# Shaping a nanobody against human RIN2

The target is a segment of human Ras and Rab interactor 2 (RIN2).

Target sequence: FQNYLRVAFQEVNSGCTGKTLLVRPYITTEDVCQICAEKFKVGDPEEYSLFLFVDETWQQLAEDTYPQKIKAELHSRPQPHIFHFVYKRIKN

The site spans strand residues including Val54, Gln59 and Gln60, an acidic loop carrying Glu63 and Asp64, and a helix bearing Ile70, Glu73 and Leu74. The binder is a nanobody with three binding loops, CDR1 to CDR3.

Starting sequence: QLQLQESGPGLVKPSETLSLTCTVSGGSISSRSYYWGWIRQPPGKGLEWIGHIYHSGSTYYNPSLQNRVTISVDTSKNQFSLKLSSVTAADTAVYYCARHKGYSWGDKPTFDYRGQGTLVTVSS

Here is the predicted structure of the unmutated complex.
């Protein structure tokens, strides 16, 4: 559970695909982006980043943030939150 | 040492747009580690987070304000800005610009630097 991170890949004019990544608990957003670039076979990885979609809004995650910590914090909130981690182009 | 300084009009008429600029010195706004944000404190009330921007231009706003807020960044001037449209007396507050760490997201505002604050009064 805490060694896994579900990431959706979103590309322009195509559907989303998702992969569950086996990750260490303290993986950074920068490291997730590197894994995603390899897993989703993007040729221009500097044009992509990891985003959090929560409460119908997008936020680009800074490179030294920790997606597993963000996930834990969202699960601990008293209100239900539907959220997704999405690897997508920075400018879309 | 990083410093943040708010600038802008201290008086805004109802229905108009509040506009503030934060000038960052002693560090780069293009940091990959930080977000640049705005918070405010209405008279007699606690701090309210408005939103933040990443150097890429990616924004995240307080849902209660998001329909009226625009935060922008100008990396060439090492500045970021706030525009809050359609103001009313309820928008009277001391406004602060601040630097945020992203992974403390969703809690109370967490910042390691903020400006001195600037009072903006909404009045006819």
């Amino acid at each position: 559970f805490q060694n896994y991170l579900r990431v959706a890949f979103q590309e322009v004019n195509s559907g989303c695909t998702g992969k569950t990544l086996l990750v260490r608990p303290y993986i950074t957003t920068e490291d997730v982006c590197q894994i995603c670039a390899e897993k989703f076979k993007v040729g221009d990885p500097e044009e992509y980043s990891l985003f959090l979609f929560v409460d119908e809004t997008w936020q680009q995650l800074a490179e030294d943030t920790y997606p597993q910590k963000i996930k834990a914090e969202l699960h601990s909130r008293p209100q239900p939150h539907i959220f997704h981690f999405v690897y997508k182009r920075i400018k879309n | 040492q990083l410093q943040l300084q708010e600038s802008g009009p201290g008086l805004v008429k109802p229905s108009e747009t509040l506009s503030l600029t934060c000038t960052v010195s002693g560090g780069s706004i293009s940091s990959r580690s930080y977000y640049w944000g705005w918070i405010r404190q209405p008279p007699g009330k606690g701090l309210e987070w408005i939103g933040h921007i990443y150097h890429s231009g990616s924004t995240y706003y307080n849902p209660s304000l998001q329909n009226r807020v625009t935060i922008s960044v100008d990396t060439s001037k090492n500045q970021f800005s706030l525009k809050l449209s359609s103001v009313t007396a309820a928008d009277t507050a001391v406004y602060y610009c601040a630097r945020h760490k992203g992974y403390s997201w969703g809690d109370k505002p967490t910042f390691d630097y903020r400006g001195q604050g600037t009072l903006v009064t909404v009045s006819s």

Numbering is sequential along each chain. All structures and binding outcomes here are computed predictions, not measurements.

## Ser104 to Leu, Trp105 to Tyr, Asp107 to Arg, Lys108 to Thr, Thr110 to Glu

Introduced into the starting design, these CDR3 mutations produce a slight gain in predicted binding, making this mutant the running best. Where Trp105 touched only the target's Val54, Tyr105 also reaches Leu74, Arg77 and His81, and hydrogen-bonds to Asp55 and, through its backbone, Arg77. That may help, although binder Arg107 brings a like charge near target Arg77. The other mutated residues make no steady contact.

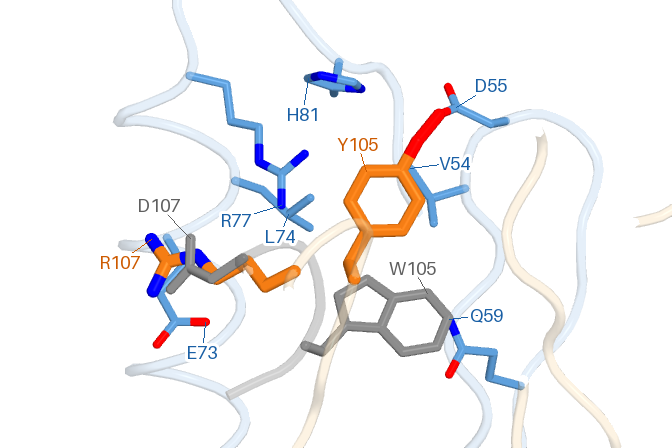
Trp105 to Tyr and Asp107 to Arg, with old side chains gray, new ones orange, and target residues including Val54, Asp55 and Arg77 blue. In every panel, a dashed line is a polar contact in that particular model; the text follows the consensus of the predictions, so the two can differ.

## Gly27 to Asp, His55 to Lys, Leu104 to Ser

With these mutations, predicted affinity holds steady, and the running best stands. Lys55 in CDR2 gains a salt bridge to target Glu63, but binder Lys101 loses its bridge to target Asp64, perhaps an even trade. The new Asp27 and Ser104 add little or no contact.

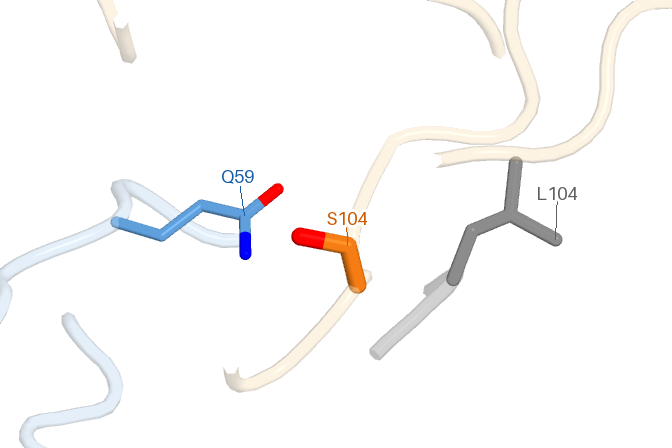
Leu104 to Ser, with target Gln59.

## Lys101 to Arg, Leu104 to Ser

This CDR3 pair is probably neutral for modelled binding and is not kept. Arg101 preserves the positive charge but only grazes target Asp64, where lysine formed a salt bridge. That bridge may therefore be dispensable.

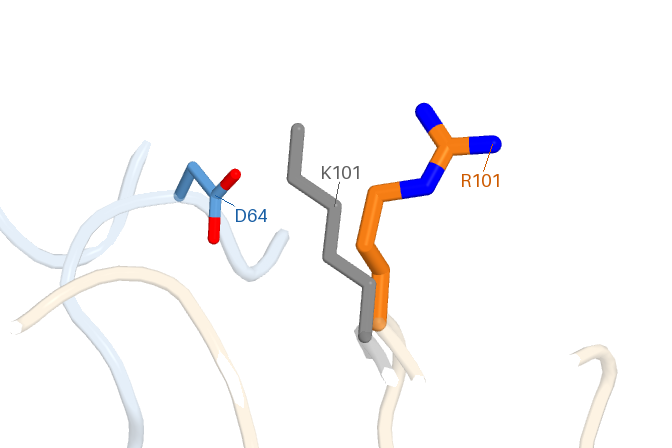
Lys101 to Arg, with target Asp64.

## Leu104 to Val, Thr108 to Val

Swapping in these valines is expected to leave binding about equally good, so the running best stays. Neither old residue held a steady contact, and little changes: Val104 brushes target Gln59, while Val108 remains uninvolved.

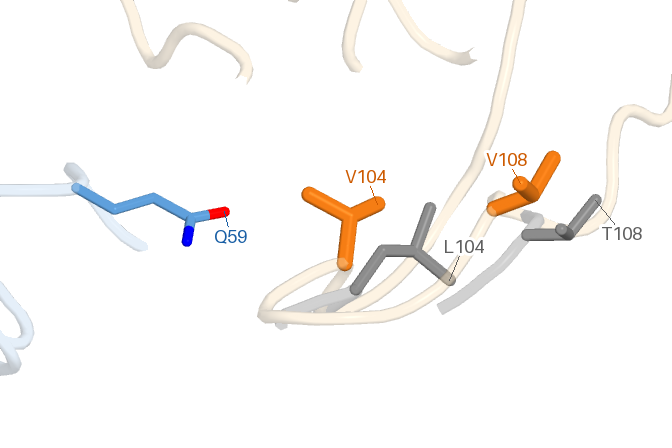
Leu104 to Val and Thr108 to Val, with target Gln59.

## Ser56 to Thr, Gln66 to Lys, Asn67 to Asp, Leu104 to Val

If the binder acquires these mutations, the complex is predicted to be more stable, and all are carried forward. Thr56 in CDR2 keeps serine's hydrogen bond to target Gln60 and, a methyl group larger, now rests against the target's Gln60 and Ile90. Val104 makes a backbone hydrogen bond to target Gln59, while framework residues Lys66 and Asp67 have no steady contact. The added packing is a plausible cause, though it is not isolated.

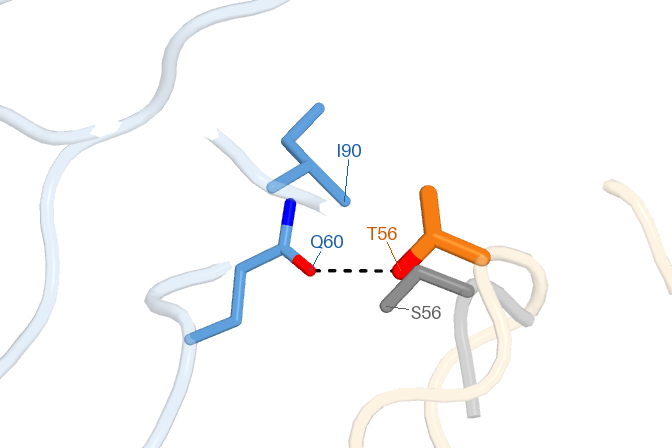
Ser56 to Thr, with target Gln60 and Ile90.

## Val104 to Leu

Introduced into the running best, Leu104 produces no net change in predicted binding, so valine stays. The backbone hydrogen bond to target Gln59 gives way to packing against the target's Ile70 and Glu73. Valine alone therefore seems unlikely to explain the previous gain.

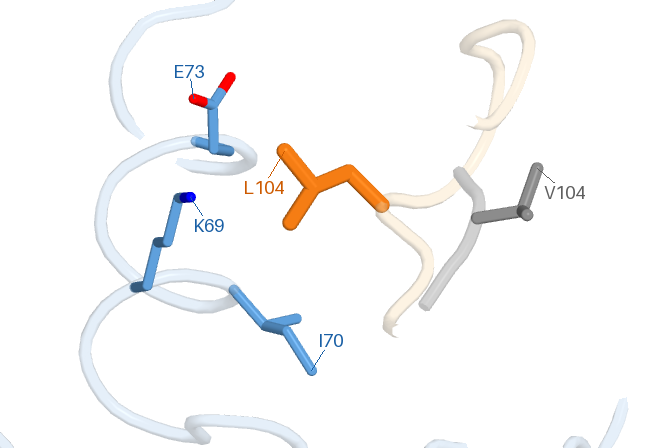
Val104 to Leu, with the old binder laid onto the new pose beside target Lys69, Ile70 and Glu73.

## Ser58 to Asn

Through this CDR2 mutation, predicted affinity rises slightly, giving a new running best. Ser58 lay against target Gln60; Asn58 does so too and hydrogen-bonds to its backbone. The longer amide may reach more comfortably, although serine made that bond in the starting design.

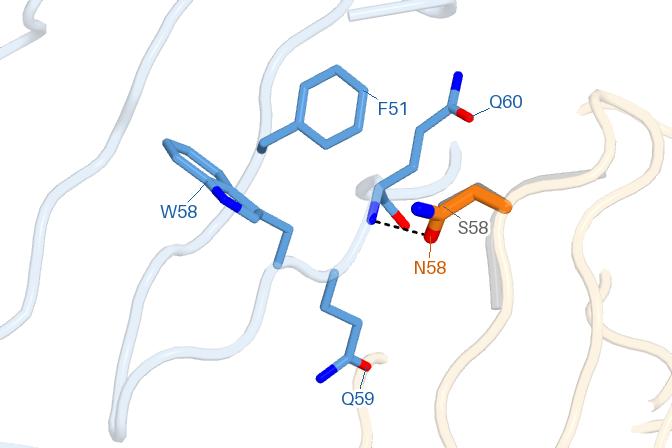
Ser58 to Asn, with target Phe51, Trp58, Gln59 and Gln60.

## His52 to Asn, Thr56 to Leu, Asn58 to Phe

Prediction marks this CDR2 mutant as probably a far worse binder, and it is dropped. It has no reliable modelled placement, so contacts cannot explain the loss. Leucine and phenylalanine side chains cannot hydrogen-bond to target Gln60 as their predecessors could, which is one possible cause; losing binder His52 may also matter.

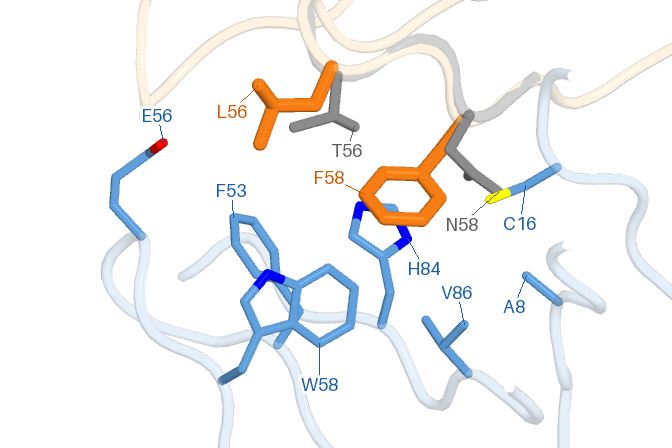
Asn58 to Phe and Thr56 to Leu, with the old binder laid onto the new pose near target Phe53, Glu56 and Trp58.

## Ser33 to Thr, Asn58 to Ser, Thr108 to Val

Swapping in these residues leaves computed binding about the same, and none is kept. Thr33 in CDR1 settles against target Asp64, which serine only skimmed, and binder Val108 makes no steady contact. Ser58 retains the bond to target Gln60's backbone, suggesting that asparagine's advantage is marginal.

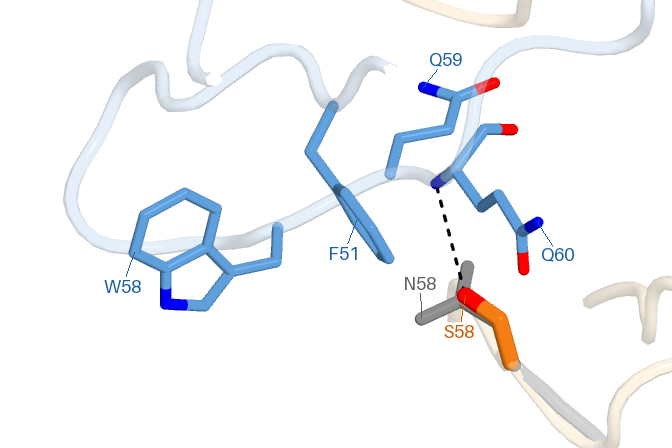
Asn58 to Ser, with target Phe51, Trp58, Gln59 and Gln60.

## Tyr54 to Met, Tyr103 to Leu, Val104 to Ser

Assuming the binder takes on these mutations, the modelled complex is less stable, so the running best stands. Met54 preserves tyrosine's contacts with target Gln60 and Ala62. Leu103 keeps the target's Ile70 and gains Leu61 but loses Leu52 and Glu73, while Ser104 gives up the backbone bond to target Gln59. Losing the CDR3 ring may be costly, but the mutations cannot be separated.

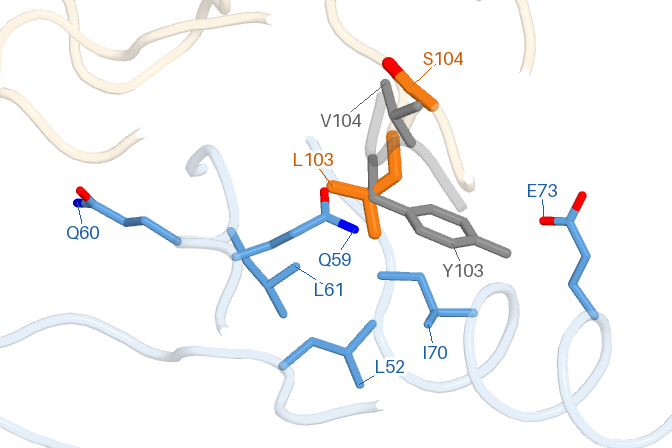
Tyr103 to Leu and Val104 to Ser, with target Leu52, Gln59, Leu61, Ile70 and Glu73.

## Ser33 to Thr, Tyr103 to Phe, Gly106 to Asn, Thr108 to Ile

Introduced together, these mutations produce a gain in predicted binding and join the running best. Phe103 loses tyrosine's hydrogen bond to target Glu73 but keeps its packing partners and adds target Leu74. A plain ring plausibly suits this largely hydrophobic patch. Credit may be shared, since Thr33 now leans on target Asp64, though binder Asn106 and Ile108 make little or no contact.

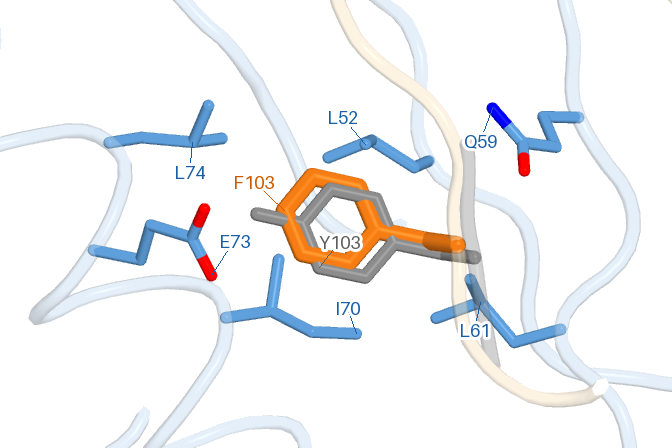
Tyr103 to Phe, with target Leu52, Ile70, Glu73 and Leu74.

## Tyr54 to Leu, Gly102 to Tyr

With this pair, predicted affinity falls sharply, and the mutant is discarded. No trustworthy arrangement of the complex emerges, so any explanation is tentative. Gly102 lay just beside target Thr65, where a ring may not fit, and Leu54 may not reproduce tyrosine's fit against target Gln60 and Ala62.

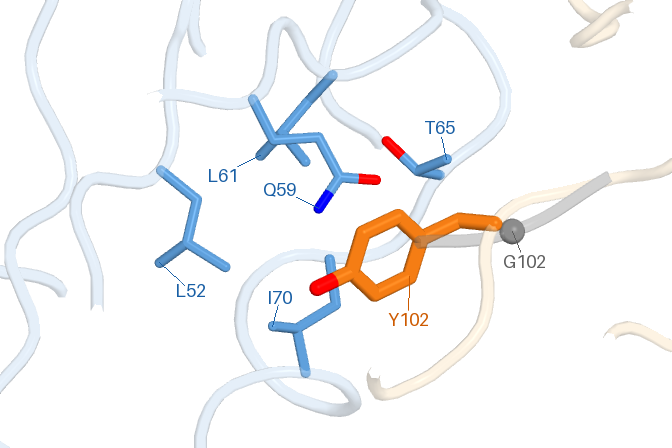
Gly102 to Tyr, with target Leu61, Thr65 and Ile70.

## Tyr105 to Thr

This single mutation is predicted to give a far worse binder, so tyrosine stays. Thr105 holds only the target's Arg77, abandoning Val54, Asp55, Leu74, Gln79 and Pro80. Binder Phe103 also loses target Glu73 and Leu74. Threonine offers a hydroxyl but apparently lacks the reach to span this surface.

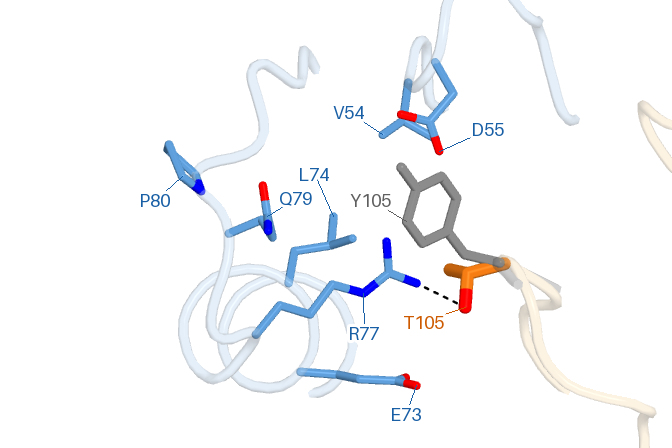
Tyr105 to Thr, with target Val54, Asp55, Leu74, Arg77 and Pro80.

## His55 to Tyr, Asn106 to Gly

Swapping in these residues is expected to leave a slightly weaker binder, and they are not kept. Binder position 55 still has no steady contact, and position 106 still only grazes target Arg77. Neighbouring contacts shift, with binder Arg107 no longer resting on target Arg77. Glycine may loosen CDR3, but the contacts offer no clear explanation.

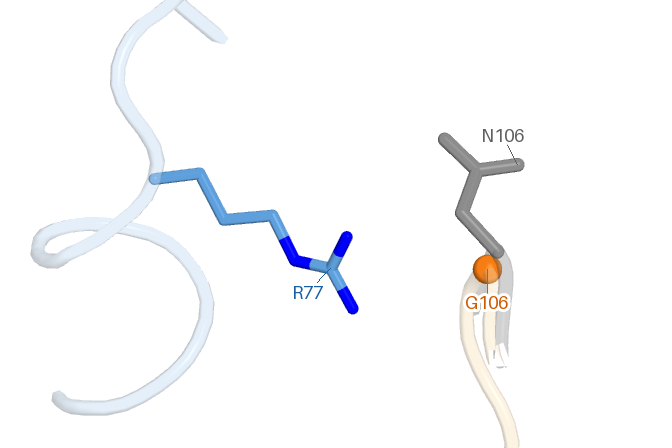
Asn106 to Gly, with target Arg77.

## The overall best design and what RIN2 wants

The overall best is the mutant that introduced Phe103 alongside Thr33, Asn106 and Ile108. It is predicted to bind far better than the start, with moderate confidence in its interface.

Final sequence: QLQLQESGPGLVKPSETLSLTCTVSGGSISSRTYYWGWIRQPPGKGLEWIGHIYHTGNTYYNPSLKDRVTISVDTSKNQFSLKLSSVTAADTAVYYCARHKGFVYNRIPEFDYRGQGTLVTVSS

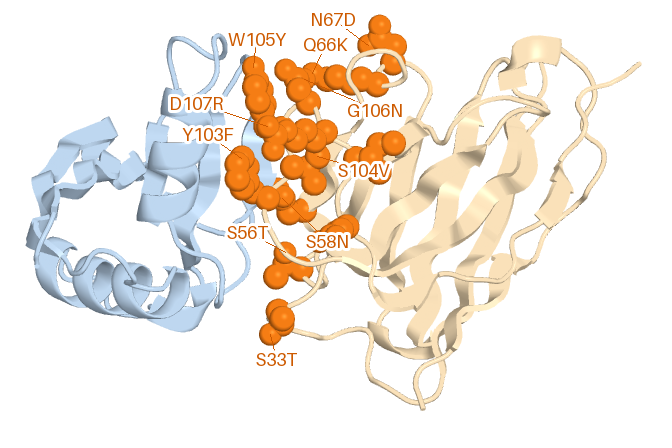
The final complex, with the target pale blue, the binder pale orange, and side chains that differ from the start as orange spheres.

The predictions favor aromatic rings in CDR3. Tyr105 has the clearest support, spanning the target's Val54, Leu74 and Pro80 while hydrogen-bonding to Asp55. Phe103 covers the target's hydrophobic Leu52, Ile70 and Leu74. Between the rings, position 104 tolerates valine or leucine.

Around target Gln60, the predictions favor compact polar residues, the binder's Thr56 and Asn58, supported by its Tyr35 and Tyr54. Binder Arg32 and Lys101 pair with target Glu63 and Asp64, although the latter bridge appears dispensable.

Above all, the predictions argue against shrinking binder Tyr105. More tentatively, because these mutations came in combinations, they disfavor bulky hydrophobic residues at binder positions 56 and 58, a large side chain at 102, and losing the ring at 103.